The target is an SRPBCC domain-containing protein from Paenibacillus, or possibly one domain of it, and the starting design is a helical minibinder of 71 residues. Every structure and outcome here comes from computational prediction, with no experimental check.

Target sequence: MFKKKEAPALKSKIKGNVLLVERVFDAPRELVFQAYSEAEHLVKWWGPAGWSLKACNVDFRAGGAWHYCLEASDEQTRSWGKSVYRDISVPDKIVYGDYVSDEDGSVNEDRVIIVTLAFAEEKGKTKLINRAEFVSSGALKRTVELGLVGGISQTWDRLAQYLRGIQTS

Starting design: MRRSLIEALAGSPGFAAIAELIHFLRRRRRKRRRGEGEMTEEDRRDLRFFRRLFKNASDELLEEILAKARE

The binder's first helix sets L9 against the target's W51 and I6 against its L146. Its second helix begins with P13, beside the target's Y68 and S79, then lays F15, I18, A19 and I22 along the target's stretch from R142 to L148. The third helix rests L53 on the target's V100. Salt bridges join the binder's E20, D46 and R52 to the target's R142, R111 and D102, respectively.

Are A8L, P13R and F15H together predicted to improve on the starting design? No, they are a big step backward, and the binder finds no reliable pose. Its P13 sat against the target's Y68 and S79, and its F15 against L146 and L148. A long, charged arginine and a more polar histidine may suit those snug sites poorly, though the new leucine could share the blame.

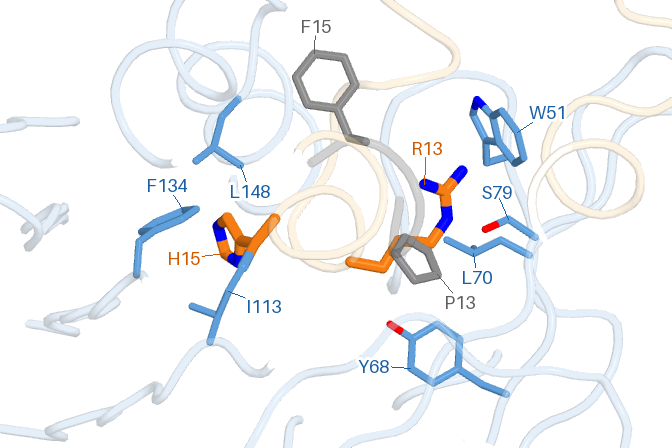
P13R and F15H near the target's Y68, S79 and L148, with old side chains in gray, new ones in orange and target residues in blue. Each close-up shows one of several predicted models, with close polar atoms joined by dashes; the text goes by what most predictions agree on, which may be fewer bonds.

Would the binder lose its modelled grip with A8G, S12T and H23Y? No, its grip tightens, and this becomes the best design so far. The binder's Y23 lies against the target's R142 as histidine did, perhaps offering the arginine a broader aromatic face. Its T12 only grazes the target, and G8 gives up a backbone hydrogen bond to the target's W51. Meanwhile, the binder's P13 moves from the target's Y68 and G81 to D98 and Y99. No single mutation can claim the gain, and all three carry forward.

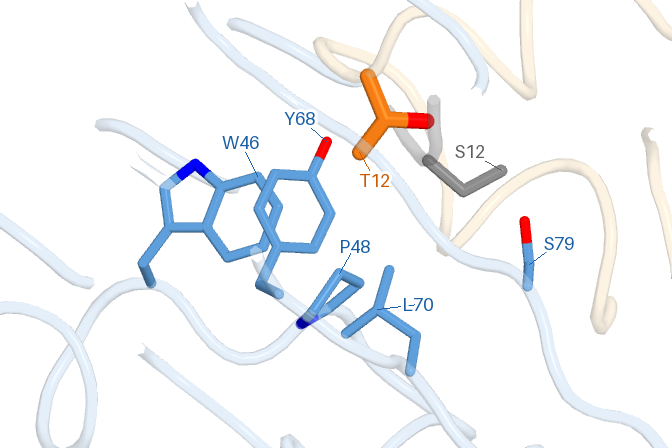
S12T beside the target's P48, Y68, L70 and S79.

Do P13D, A57L and K68E leave the predicted affinity intact? No, it drops sharply, with no trustworthy placement. The binder's A57 and K68 had little or no contact, but its P13 lay against the target's D98, Y99 and V100. An aspartate there would plausibly be repelled by D98.

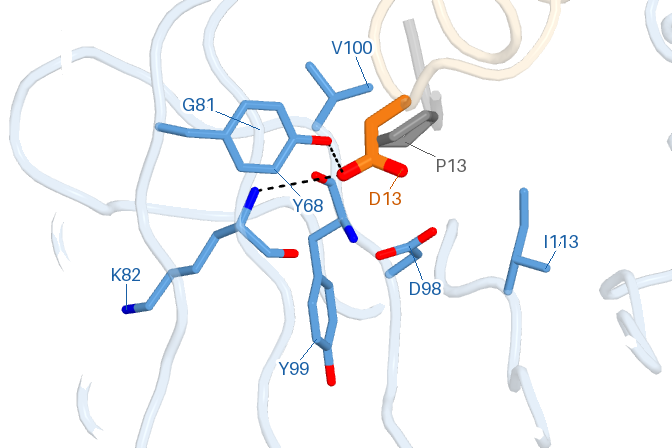
P13D with the target's D98, Y99 and V100.

Is predicted binding worse or better with R3K, E7N and A19L? Much worse, and the pose becomes uncertain. The binder's A19 fitted against the target's R142, T143 and L146, where leucine may be too bulky. Shortening the binder's E7 could also cost its hydrogen bond to the target's Q154.

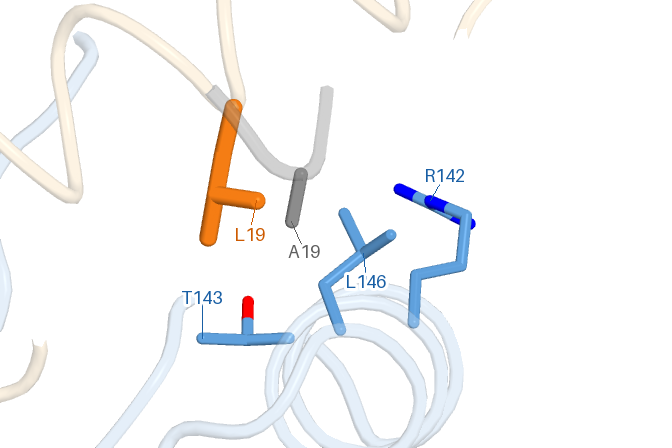
A19L facing the target's R142, T143 and L146.

Should we expect R3T, P13Y and F15T to beat the best design so far? No, they fall far behind. The binder's Y13 keeps proline's partners and reaches the target's R111 and I113, hydrogen bonding to the R111 backbone. But its T15 no longer meets the target's G147 and L148, and T3 makes no lasting contact. The tyrosine's extra reach may not make up for losing the phenylalanine ring.

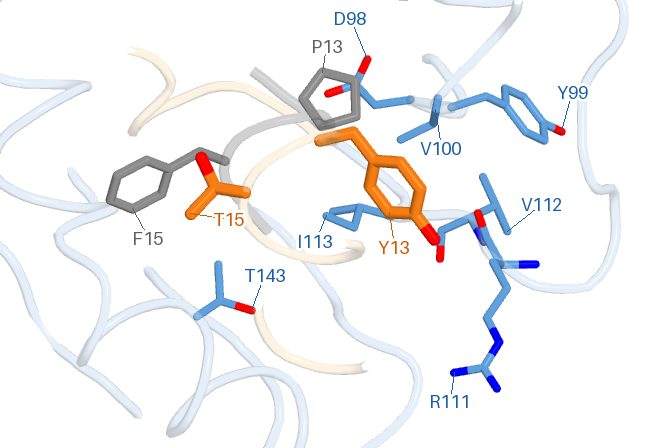
P13Y and F15T among the target's D98, Y99, R111, I113 and T143.

Would I6W, F15N and N56D loosen the predicted grip? Yes, by a lot. The binder's W6 still leans on the target's L146, and D56 remains peripheral. Its N15, however, trades broad packing for a hydrogen bond to the L146 backbone, probably a poor exchange on such a greasy patch.

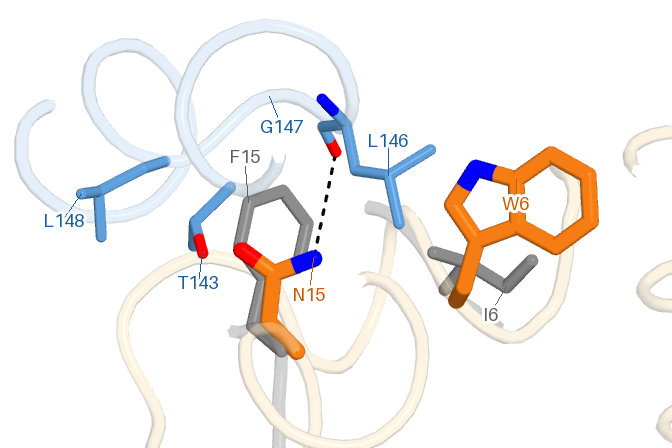
F15N and I6W by the target's T143, L146, G147 and L148.

Does computed affinity survive E20P, Y23S and L53Q? No, it falls steeply, and no convincing pose emerges. Proline removes the binder's salt bridge to the target's R142 and may kink the second helix. Serine takes away the ring that lay on the same arginine, while glutamine puts a polar group where leucine met the target's V100. Any of these could do harm.

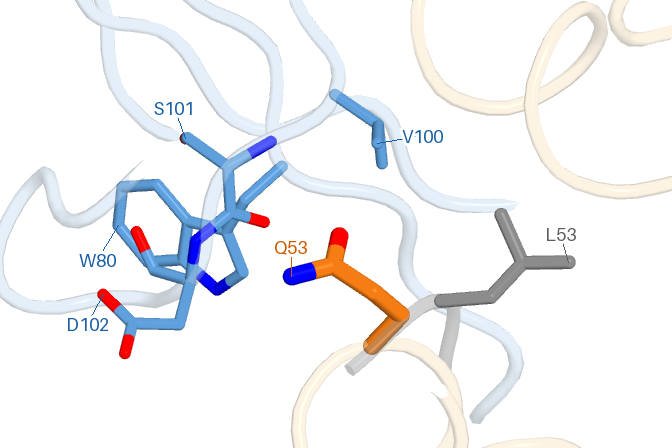
L53Q near the target's W80, V100 and D102.

Do R3A, A19G and F54Y make modelled binding worse or better? Far worse, leaving the binder without a settled position. Its R3 and F54 hardly engaged the target, which casts suspicion on position 19. Glycine removes the methyl group that nestled against the target's R142, T143 and L146, and it tends to weaken helices.

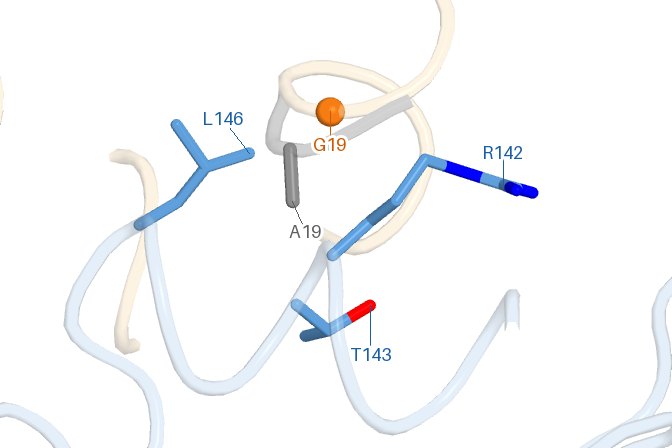
A19G opposite the target's R142, T143 and L146.

Is the design with S4L, E20R and R52H a predicted improvement? No, it is a major setback, with no dependable pose. The binder's S4 had no regular partner, but its E20 paired with the target's R142, and its R52 with D102. Arginine at 20 would face a like charge, and the shorter, mostly neutral histidine is unlikely to preserve the other salt bridge.

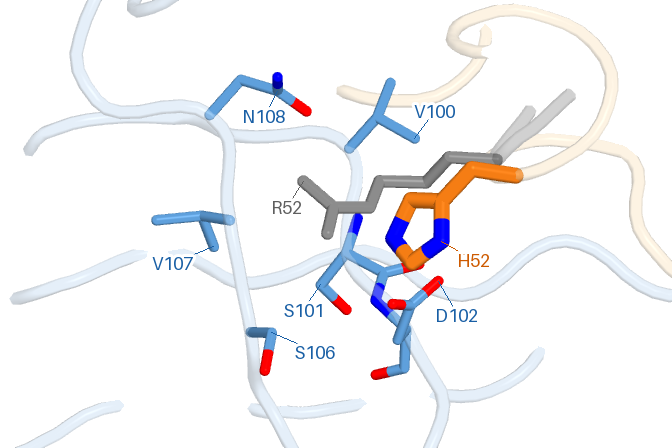
R52H near the target's V100, D102 and N108, with the variant laid onto the earlier design's pose.

Would the computed grip slip with I6M, L9E and E60K? Yes, badly, and the binder cannot be placed with confidence. Lysine at 60 might relieve a like-charge pairing with the target's D74, and methionine at 6 stays hydrophobic. The likelier problem is the charged glutamate replacing a leucine that rested on the target's W51.

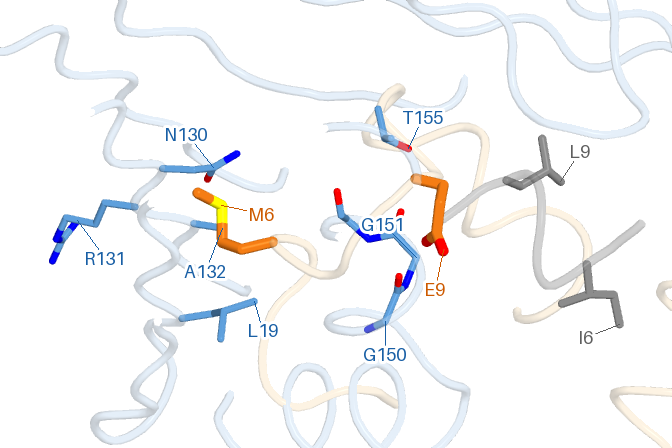
L9E and I6M with the target's G150, G151, I152 and T155, the variant laid onto the earlier design's pose.

Is predicted affinity preserved with R3D, L5I and I18F? No, it drops a long way. The binder's I5 settles against the target's A72 and D74, while D3 has no stable contact. Its F18 loses touch with the target's L146, as does the unchanged I6, and P13 slides off the target's D98 and Y99. The larger ring may not fit where isoleucine did.

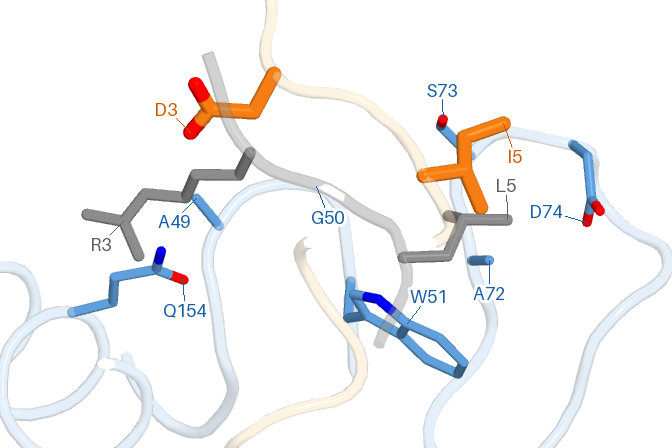
L5I and R3D around the target's A49, W51, A72 and D74.

Is binding expected to be worse or better with L5N, P13S and K55R? Worse, despite new polar contacts. The binder's N5 hydrogen bonds to the target's T77, S13 does so to D98 and Y99, and R55 forms a salt bridge with D102. But the pose shifts, pulling the binder's L9, F15 and I22 away from the target's W51, T143 and L146, respectively. That packing may be worth more than the added bonds.

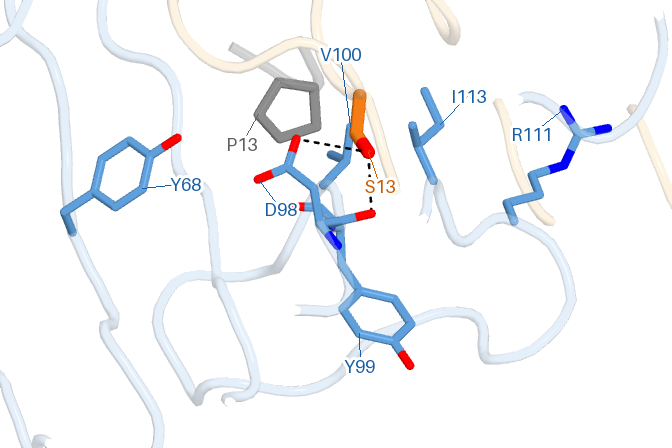
P13S beside the target's D98, Y99 and V100.

Do G14A, L21M and L61F improve on the best design so far in the predictions? Yes, and this design takes its place, with all three mutations kept. The binder's F61 holds leucine's contact with the target's T77 and also reaches W51, an appealing partner for an aromatic ring. Its A14 only brushes the target but may steady the helix, and M21 makes no consistent contact. The binder's E60 also stops crowding the target's D74, so the credit cannot go to one mutation.

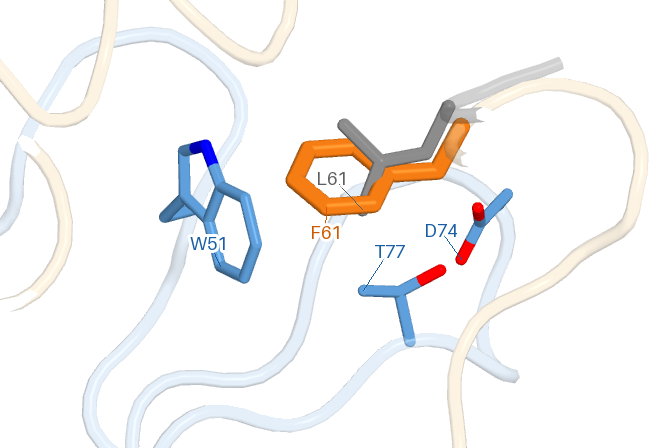
L61F with the target's W51, D74 and T77.

Would L9T, I22Y and Y23N weaken the modelled hold on the target? Yes, severely, and no clear pose remains. The binder's L9, I22 and Y23 lay against the target's W51, L146 and R142, respectively. Threonine and asparagine offer smaller, more polar surfaces, and tyrosine may be too large for isoleucine's spot.

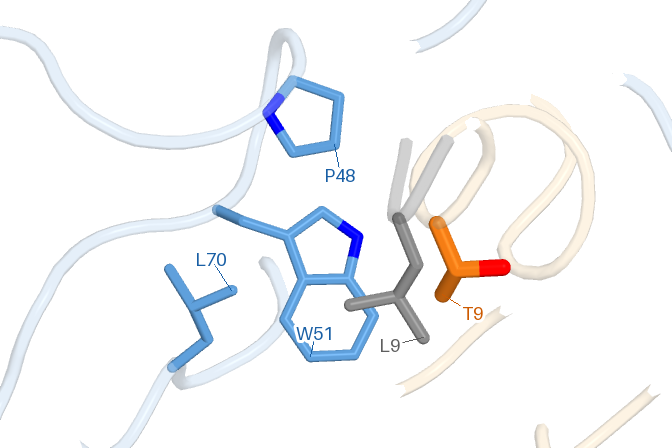
L9T near the target's P48, W51 and L70.

Do A10G, F15L and S58I keep the computed affinity intact? No, it drops. The binder's G10 only skims the target's G151, where alanine had packed, and its L15 keeps most of phenylalanine's partners but misses G147. Its I58 retains a backbone hydrogen bond to the target's T77 but cannot make serine's side-chain bonds to D74 and T77. These small losses may add up.

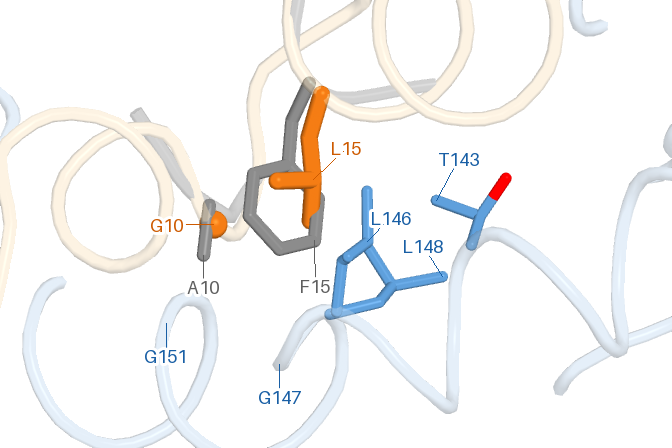
F15L and A10G along the target's T143, L146, L148 and G151.

Is modelled binding worse or better with L5V, L9I and A16S? Worse. The binder's V5 stays on the target's W51 but loses A72, while its I9 adds contact with L70 and its S16 hydrogen bonds to T143. The contacts do not readily explain the decline, though all three new residues favor helices less than the old ones.

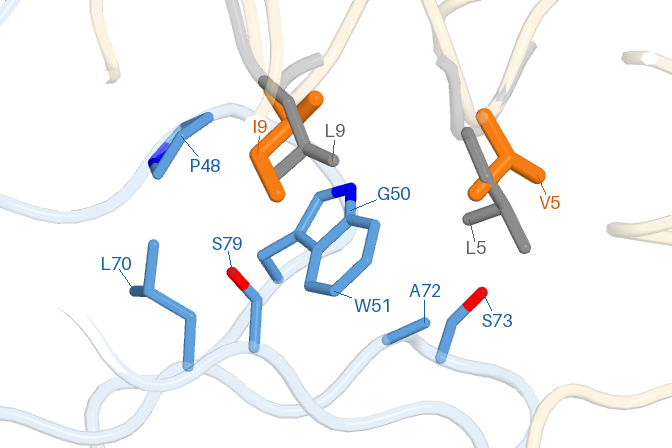
L5V and L9I around the target's W51, L70 and A72.

Are A17L, F50E and S58F a predicted step forward? No, they are a long step back, without a credible pose. The binder's A17 and F50 touched the target only lightly, but its S58 hydrogen bonded to the target's D74 and T77. Phenylalanine lacks that hydroxyl and may crowd the loop, while the other two mutations could disturb the binder's own fold.

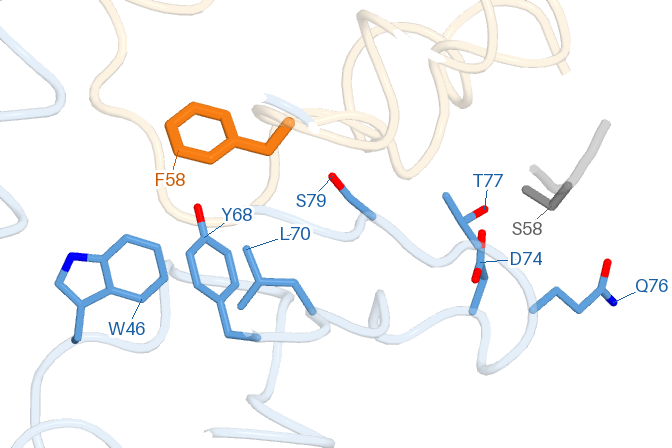
S58F near the target's D74, Q76 and T77, with the variant laid onto the earlier design's pose.

The best design overall combines A8G, S12T and H23Y with G14A, L21M and L61F. It is predicted to bind far better than the start, through a confidently modelled interface.

Final design: MRRSLIEGLAGTPAFAAIAEMIYFLRRRRRKRRRGEGEMTEEDRRDLRFFRRLFKNASDEFLEEILAKARE

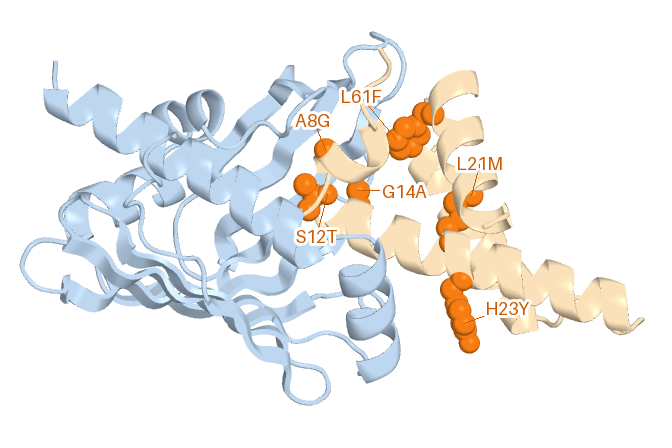
The whole final complex, with the target in pale blue, the binder in pale orange and the side chains that differ from the start as orange spheres.

What does this target want? Mutations always came in threes, so preferences at single positions are inferences. The predictions favor hydrophobic cover on two patches. Around the target's L146, that means the binder's F15, the aliphatic I6, I18 and I22, and a small alanine at 19. Around the target's W51, it means leucines at binder positions 5 and 9 and an aromatic ring at 61. Between these patches, the binder's compact P13 fits against the target's D98 to V100, with L53 also resting on V100.

At the edges, the predictions favor the binder's E20 and Y23 against the target's R142, D46 against R111, R52 against D102, and the small, hydrogen-bonding S58 at D74 and T77. They argue against replacing the binder's P13 or F15, resizing its A19, putting polar side chains at its position 9, breaking the salt bridges, or giving up hydrophobic packing for extra hydrogen bonds.